# Mutating a nanobody against tRNA-specific adenosine deaminase

The target is tRNA-specific adenosine deaminase from Bacillota.

Target sequence: MVEKYMKMALLEAKKAYCEDEIPVGCVIVHKNEIIACGYNEKESKNSAIRHAEIVAIEAACGKLGSWRLDDCDLYVTLEPCMMCLGAIIEARIKNVYFGTKNNSEQMYDKIRVKSFVNLIFVNSGSCSKILSDFFVNKRKK

Starting nanobody, numbered sequentially along its chain: QVQLQESGGGLVQAGGSLRLSCAVSGIDFSGIMVYWYRQAPGKQRELVAIIWTDGSTDYADSAKGRFTISRDNTKNTVYLQMDNLKPEDTAVYYCNAIYNKKEYWGQGTQVTVSS

Backbone model:
Amino acid sequence: MVEKYMKMALLEAKKAYCEDEIPVGCVIVHKNEIIACGYNEKESKNSAIRHAEIVAIEAACGKLGSWRLDDCDLYVTLEPCMMCLGAIIEARIKNVYFGTKNNSEQMYDKIRVKSFVNLIFVNSGSCSKILSDFFVNKRKK
Amino acid sequence: QVQLQESGGGLVQAGGSLRLSCAVSGIDFSGIMVYWYRQAPGKQRELVAIIWTDGSTDYADSAKGRFTISRDNTKNTVYLQMDNLKPEDTAVYYCNAIYNKKEYWGQGTQVTVSS
């Protein structure tokens, strides 16, 4: 089940990739059903905060008619940044599965964010591959 | 140069079978995910099947139980076996991949299922 949901998040990431957005995708699961999806829309929507997680959380809240998502799990292809972790905690999501580690977020390993949310690494070669492929030309610079 | 080239389409009676091929060149074939999409006249293109980098597969609900995606790494080819075809499966079928920050499409192959 975890692998299936991560693959669905990866399909969302592909949508971002094809729109020249950093390829991050997210799905939110409630009672074994995907109720919301999101992918990175920062450039396309001119919005600093429209990360995949934010898009998916807002859609899930709309679907359930509540700001609380405490019966939901979140699956995202890339480890959430500090902003998205904050949104996840505010939404009361307990379990977050991510497919690739985010090296730029390691400064937050020392704060107590993990006492509020269970961050579960699902090592996904496909999630890593889509990101490394997206940045291949930027590495050469 | 990256190329995706579909073949194997054609006209078939309902209940029949076809096998589509997507020959891939110019890419590290072992490191890509390959997608099959289809587009019926007047409709948006829709996903049919995926084969992931680890060889696992997923299908759209309309294809489950009838279609099988597979790959042959020695021939750099992805296949879509389509069984028990229905008139609703009539569409142009495209293979698709992403590689080095680009999206690639084949030219498409027409599948026509007569009742």
């Amino acid at each position: 089940m975890v692998e299936k949901y991560m693959k669905m998040a990866l399909l969302e990431a592909k949508k971002a990739y094809c729109e020249d957005e950093i390829p991050v995708g997210c799905v939110i699961v409630h009672k074994n059903e995907i109720i919301a999806c999101g992918y990175n829309e920062k450039e396309s929507k001119n919005s600093a905060i429209r990360h995949a997680e934010i898009v998916a959380i807002e859609a899930a809240c709309g679907k359930l008619g509540s700001w609380r998502l405490d019966d939901c799990d979140l699956y995202v292809t890339l480890e959430p940044c500090m902003m998205c972790l904050g949104a996840i905690i505010e939404a009361r999501i307990k379990n977050v599965y991510f497919g690739t580690k985010n090296n730029s977020e390691q400064m937050y390993d020392k704060i107590r964010v993990k006492s509020f949310v269970n961050l579960i690494f699902v090592n996904s070669g496909s999630c890593s591959k889509i990101l490394s492929d997206f940045f291949v030309n930027k590495r050469k610079k | 140069q990256v190329q995706l080239q579909e073949s194997g389409g054609g006209l078939v009676q309902a209940g029949g079978s076809l096998r589509l091929s997507c020959a891939v060149s110019g890419i590290d074939f072992s490191g890509i995910m390959v997608y099959w999409y289809r587009q019926a006249p007047g409709k948006q293109r829709e996903l049919v099947a995926i084969i992931w980098t680890d060889g696992s597969t997923d299908y759209a609900d309309s294809a489950k139980g009838r279609f099988t995606i597979s790959r042959d790494n020695t021939k750099n080819t992805v296949y879509l076996q389509m069984d028990n075809l229905k008139p609703e499966d009539t569409a142009v079928y495209y293979c698709n991949a992403i590689y080095n920050k680009k999206e690639y499409w084949g030219q498409g192959t027409q599948v026509t299922v007569s009742s």

All structures and binding effects described here are computed predictions, not measurements.

## Step 1: Lysine in place of Thr53, glycine in place of Tyr99

In the binder's CDR2, Thr53 hydrogen-bonds to target Ser126, while Tyr99 in CDR3 only grazes target Tyr17 and Asp133. Set against the starting design, the double variant is a stronger predicted binder, and it becomes the working design.

Lys53 forms a salt bridge with target Asp133, and Gly99 still grazes Tyr17. The pose shifts: binder Met33 settles against target Tyr17 and Asp133, and binder Trp52 leaves target Lys7 and Leu10 to hydrogen-bond with Ser126. The new charge pair and a more flexible loop may both help.

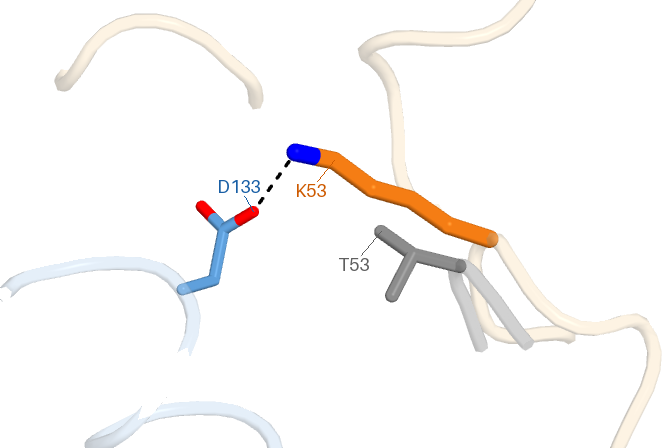
Lysine in place of Thr53 near target Asp133, with the old binder laid onto the new pose (old side chain gray, new orange, target residues blue). Here and below, any dashes link polar atoms that lie close in one sampled model; a bond that most other predictions lack is treated as absent in the text.

## Step 2: Glutamine in place of Asp58, glycine in place of Asn100

Binder Asp58 in CDR2 makes a salt bridge with target Lys7 and a hydrogen bond with Ser126, though it lies near the like-charged Glu3. Binder Asn100 brushes target Tyr17 and Asn137. The predicted consequence for complex formation is a large loss.

The variant cannot be placed reliably on the target. Losing the salt bridge is a plausible cause, but a second consecutive glycine could also loosen CDR3 too much.

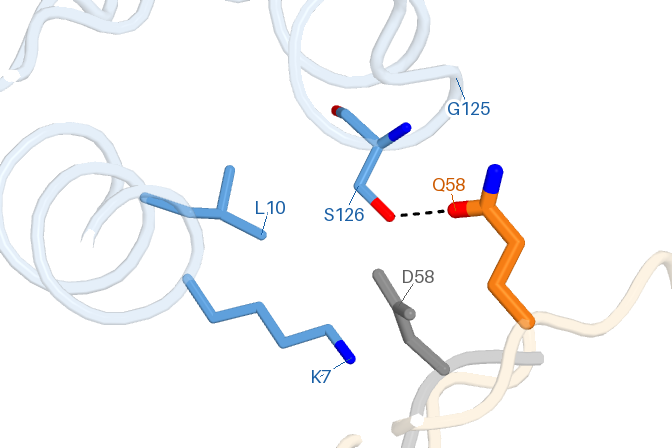
Glutamine in place of Asp58, with target Lys7, Leu10, Gly125 and Ser126.

## Step 3: Alanine in place of Ser56

Ser56, in the binder's CDR2, makes only glancing contact with target Lys129. Given alanine here, the binder is predicted to bind better, and the mutation is carried forward.

Ala56 rests against Lys129, which also gains a salt bridge with binder Asp54. Lysine has a long hydrocarbon stem beneath its charged tip, and a methyl group probably suits that stem better than a hydroxyl does.

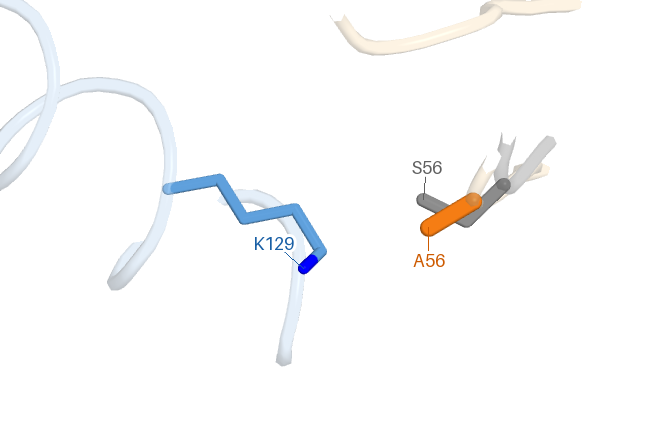
Alanine in place of Ser56, with target Lys129.

## Step 4: Aspartate in place of Gly99

Binder Gly99 has just a faint contact with target Tyr17. Aspartate renders the binder far less potent in the prediction.

Asp99 hardly reaches Tyr17 either. Elsewhere, binder Trp52 loses its hydrogen bond to target Ser126, and binder Met33 and Lys101 lose packing against target Asp133 and Asp20, respectively, although binder Lys53 gains some with Asp133. Such scattered effects suggest that position 99 acts through loop shape.

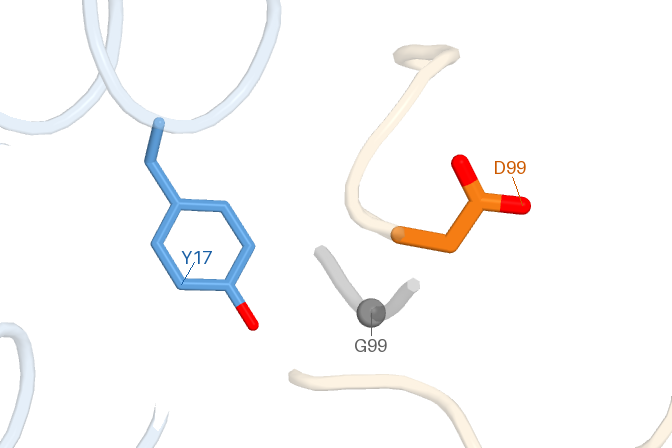
Aspartate in place of Gly99, with target Tyr17.

## Step 5: Tyrosine in place of Asn96, valine in place of Glu103

Both CDR3 residues hold target Lys14, Asn96 by a hydrogen bond and Glu103 by a salt bridge. Glu103 also lies against target Cys18. The pair of mutations is expected to make binding much worse.

No dependable pose emerges. A bulky ring and a nonpolar branch probably serve the lysine's charge poorly, though their effects cannot be separated.

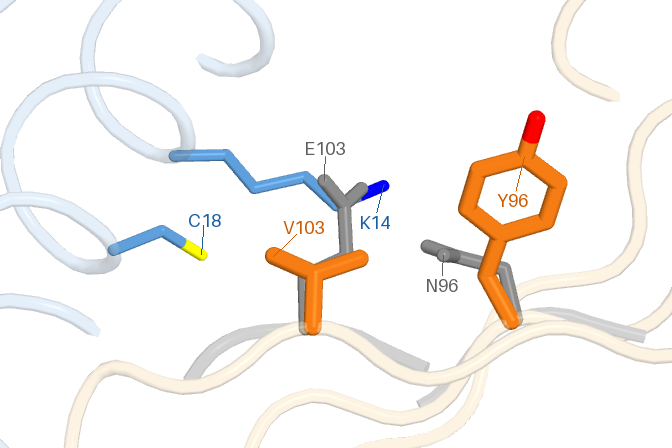
Tyrosine in place of Asn96 and valine in place of Glu103, laid onto the earlier pose with target Lys14 and Cys18.

## Step 6: Proline in place of Asn96, leucine in place of Lys102

Binder Asn96 hydrogen-bonds to target Lys14, while binder Lys102 skims target Tyr17 and Cys18. Compared with the working design, this variant is a far weaker predicted binder.

Its placement on the target is uncertain. Proline cannot make the side-chain hydrogen bond and may distort the strand leading into CDR3, but Leu102 could share the blame.

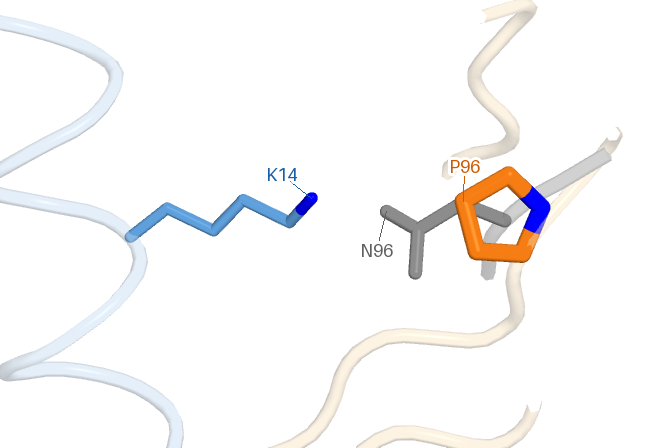
Proline in place of Asn96, laid onto the earlier pose with target Lys14.

## Step 7: Tyrosine in place of Gly99

This mutation restores the binder's original residue where glycine grazes target Tyr17. The computed result is a loss of binding.

Tyr99 finds no lasting contact, although binder Lys101 gains one with target Tyr17. Since both tyrosine and aspartate do worse, the loop probably benefits from glycine's backbone freedom. Gly99 therefore likely contributed to the gain in step 1.

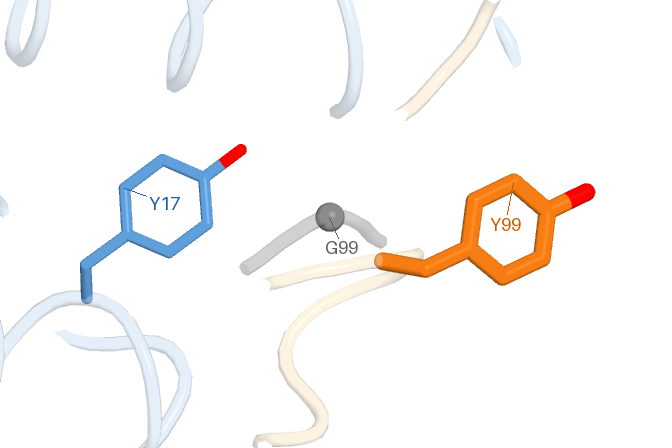
Tyrosine in place of Gly99, with target Tyr17.

## Step 8: Glutamine in place of Trp52

Binder Trp52 in CDR2 hydrogen-bonds to target Ser126 and lies across Ser126, Lys129 and Ile130. With glutamine, the binder is expected to bind worse.

Gln52 keeps the hydrogen bond and the Lys129 contact but loses the packing against Ser126 and Ile130. The broad surface of the tryptophan ring appears to matter beyond its hydrogen bond.

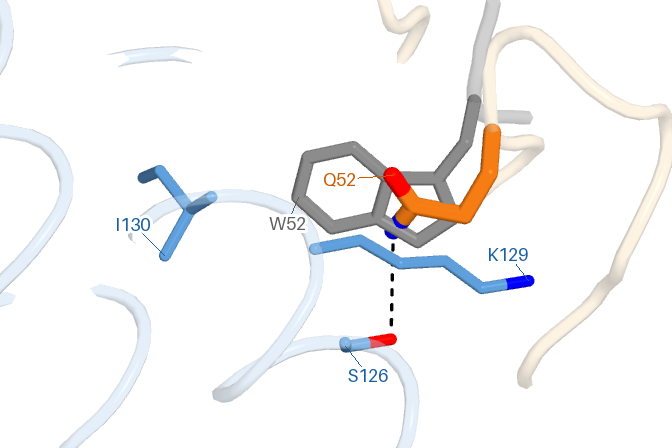
Glutamine in place of Trp52, with target Ser126, Lys129 and Ile130.

## Step 9: Leucine in place of Tyr35

Tyr35, in the binder's CDR1, leans on target Leu11 and Lys14. Leucine leaves the binder with much lower predicted potency.

The complex no longer has a well-defined pose. Leucine is hydrophobic too, so this site probably needs the reach and flat face of an aromatic ring.

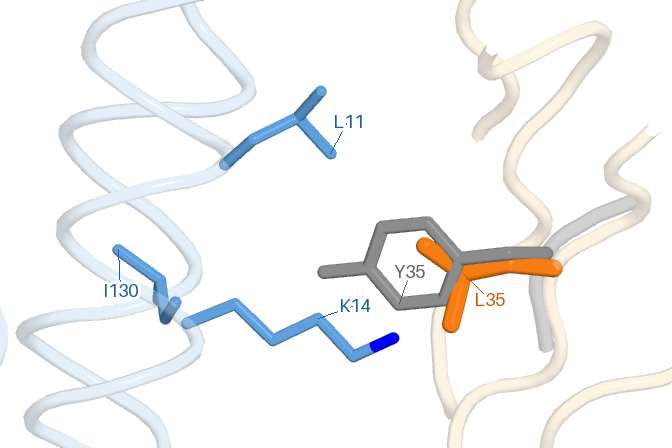
Leucine in place of Tyr35, with target Leu11, Lys14 and Ile130.

## Step 10: Glutamate in place of Asp54, leucine in place of Ile98

Binder Asp54 forms a salt bridge with target Lys129, and binder Ile98 in CDR3 sits against target Lys14, Tyr17 and Cys18. These mutations are predicted to make the nanobody bind worse.

Glu54 holds no consistent contact, and Leu98 keeps Lys14 and Tyr17 but loses Cys18. The longer acid may be poorly placed for its salt bridge, though leucine's different branching could also count.

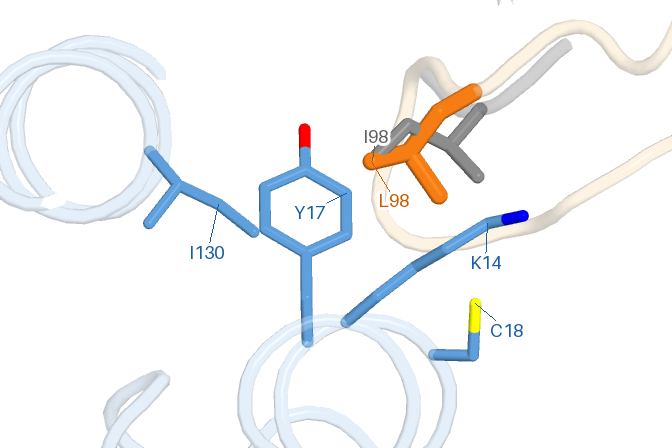
Leucine in place of Ile98, with target Lys14, Tyr17, Cys18 and Ile130.

## Step 11: Aspartate in place of Glu103

Binder Glu103 pairs with target Lys14 and touches Cys18. Against the working design, the aspartate variant is modelled as a much weaker binder.

No trustworthy pose is found. Aspartate keeps the charge but is one methylene shorter, which suggests that the acid needs glutamate's length to reach Lys14.

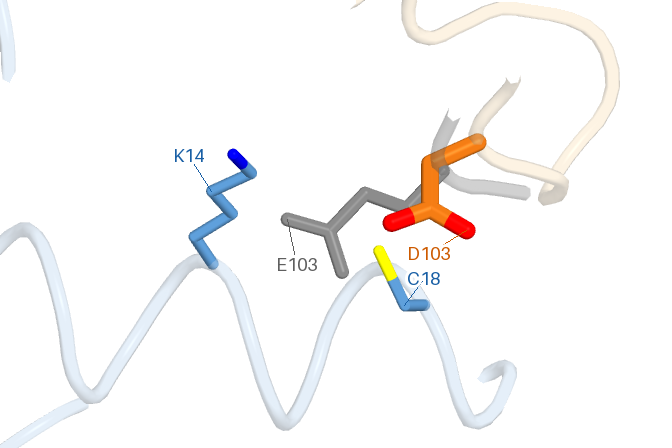
Aspartate in place of Glu103, with target Lys14 and Cys18.

## Step 12: Glutamine in place of Met33, valine in place of Lys101

Binder Met33 in CDR1 contacts target Tyr17 and Asp133. Binder Lys101 in CDR3 lies along target Phe134 and forms a salt bridge with Asp20, near the like-charged Lys138. The predicted effect on complex formation is a loss.

Gln33 hydrogen-bonds to Asp133 but gives up Tyr17. Val101 touches Tyr17, Asp20 and Phe134 but cannot form a salt bridge, and binder Tyr37 loses packing against target Leu11. The new contacts apparently do not repay the lost ones.

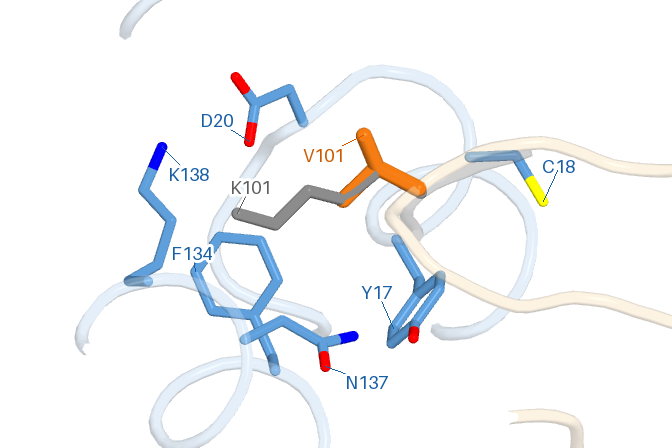
Valine in place of Lys101, with target Tyr17, Cys18, Asp20, Phe134, Asn137 and Lys138.

## Step 13: Asparagine in place of Met33, arginine in place of Lys101

Again, binder Met33 starts against target Tyr17 and Asp133, and binder Lys101 against target Asp20 and Phe134. Given this pair, the binder is predicted to bind far worse.

Asn33 hydrogen-bonds to Asp133 and loses Tyr17. Arg101 keeps the Asp20 salt bridge but leaves Phe134 for the like-charged target Lys141, while binder Tyr35 loses target Leu11. Both this step and the previous one sacrifice nonpolar packing at position 33, a possible shared cause.

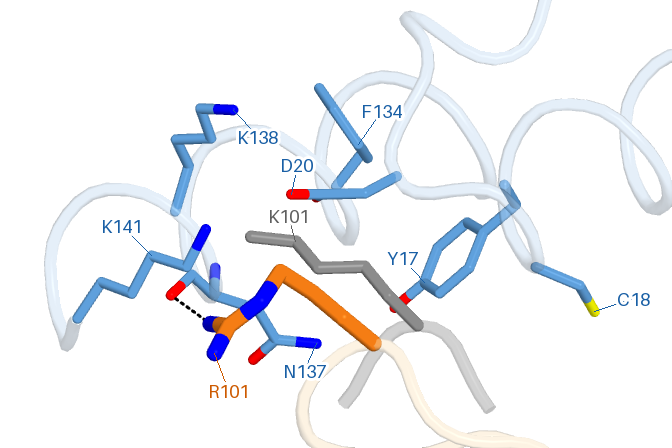
Arginine in place of Lys101, with target Tyr17, Cys18, Asp20, Phe134, Asn137, Lys138 and Lys141.

## Step 14: Phenylalanine in place of both Met33 and Trp52

Binder Met33 touches target Tyr17 and Asp133, while binder Trp52 covers target Ser126, Lys129 and Ile130. The mutations sharply reduce the binder's computed potency.

Phe33 trades Tyr17 for Ile130. Phe52 still touches Ser126 and Lys129 but loses Ile130 and the hydrogen bond to Ser126. Either mutation could be responsible, but tryptophan seems to combine size and hydrogen bonding in a way neither glutamine nor phenylalanine matches.

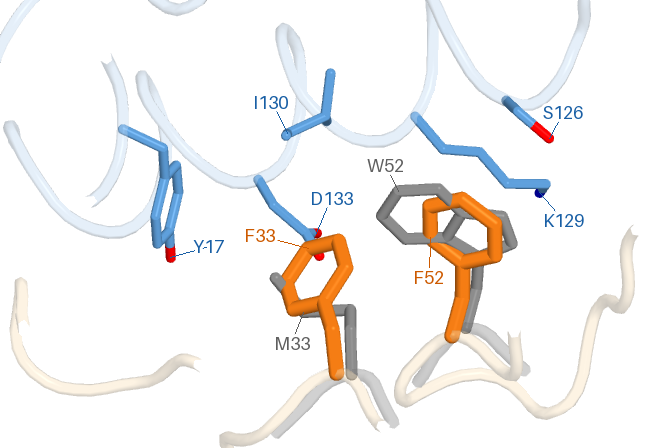
Phenylalanine in place of Trp52 and Met33, with target Tyr17, Ser126, Lys129, Ile130 and Asp133.

## Step 15: Phenylalanine in place of Tyr35, valine in place of Ile98

Binder Tyr35 rests on target Leu11 and Lys14, and binder Ile98 on target Lys14, Tyr17 and Cys18. These mutations are expected to make the nanobody bind better, and both join the working design.

Phe35 keeps the same partners, so the ring seems sufficient without its hydroxyl. Val98 drops Cys18, as Leu98 did, but retains isoleucine's branching close to the backbone. The contacts do not explain the gain, and neither mutation can be credited alone.

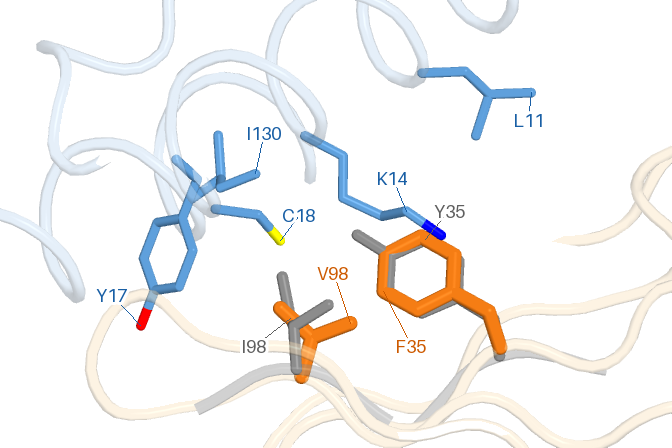
Valine in place of Ile98 and phenylalanine in place of Tyr35, with target Leu11, Lys14, Tyr17, Cys18 and Ile130.

## Step 16: Histidine in place of Asp58, arginine in place of Lys101

Binder Asp58 bonds with target Lys7 and Ser126, and binder Lys101 pairs with target Asp20 beside Phe134. Set against the new working design, this variant is a far weaker predicted binder.

The pose cannot be established with confidence. Removing Asp58 and introducing Arg101 have each accompanied a large loss before, so the missing acid, the bulkier base or both may be responsible.

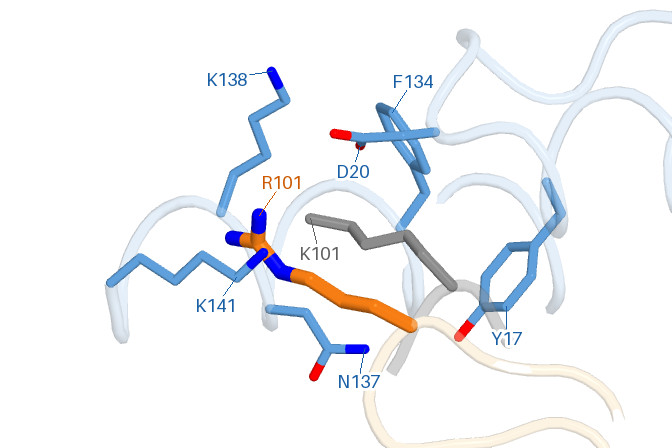
Arginine in place of Lys101, laid onto the earlier pose with target Tyr17, Asp20, Phe134, Asn137, Lys138 and Lys141.

## Step 17: Glutamine in place of Tyr59, aspartate in place of Asn96

Binder Tyr59 in CDR2 hydrogen-bonds to target Lys7 through the backbone, and binder Asn96 hydrogen-bonds to target Lys14. The prediction shows essentially no difference in binding, so the working design stays.

Gln59 keeps the backbone bond, Asp96 forms a salt bridge with Lys14, and binder Lys53 gains packing against target Asp133. Lys14 already pairs with binder Glu103, so another acid may add little, although the two mutations could also offset each other.

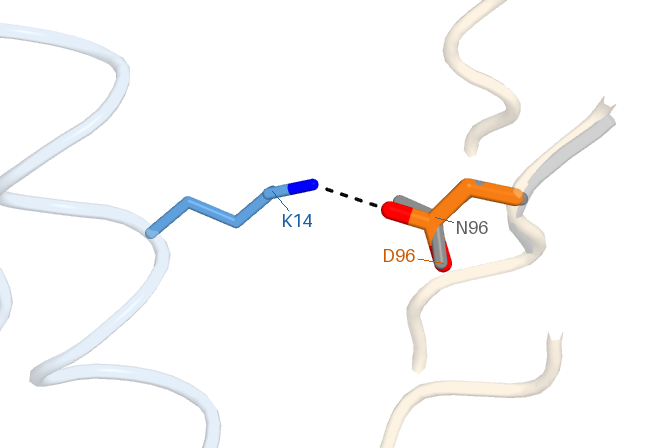
Aspartate in place of Asn96, with target Lys14.

## The final design

The best design comes from step 15 and carries Phe35, Lys53, Ala56, Val98 and Gly99. It is predicted to bind far better than the starting nanobody, with a confidently modelled interface.

Final sequence: QVQLQESGGGLVQAGGSLRLSCAVSGIDFSGIMVFWYRQAPGKQRELVAIIWKDGATDYADSAKGRFTISRDNTKNTVYLQMDNLKPEDTAVYYCNAVGNKKEYWGQGTQVTVSS

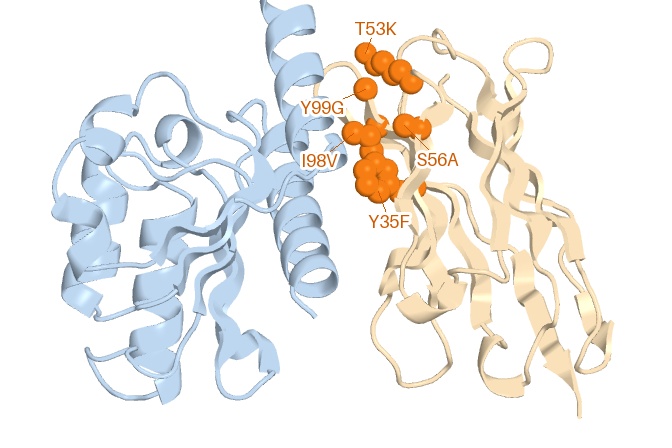
The final complex, with the target pale blue, the binder pale orange and side chains that differ from the start as orange spheres.

## What this target wants from a binder

The predictions favor surrounding target Lys14 with an aromatic ring at binder position 35, valine at 98, a small polar or acidic residue at 96 and glutamate at 103. Along the target helix bearing Ser126, Lys129 and Ile130, they favor binder Trp52 and Ala56, with Gly99 apparently helping CDR3 settle nearby.

Evidence from paired mutations is less certain. It supports binder Met33 against target Tyr17, along with salt bridges from binder Lys53, Asp54, Asp58 and Lys101 to target Asp133, Lys129, Lys7 and Asp20, respectively.

The predictions argue against shrinking Trp52, removing the ring at 35, adding a side chain at 99 or neutralizing the binder's paired charges. Even swaps that preserve charge call for caution, since side-chain length and shape appear to matter as well.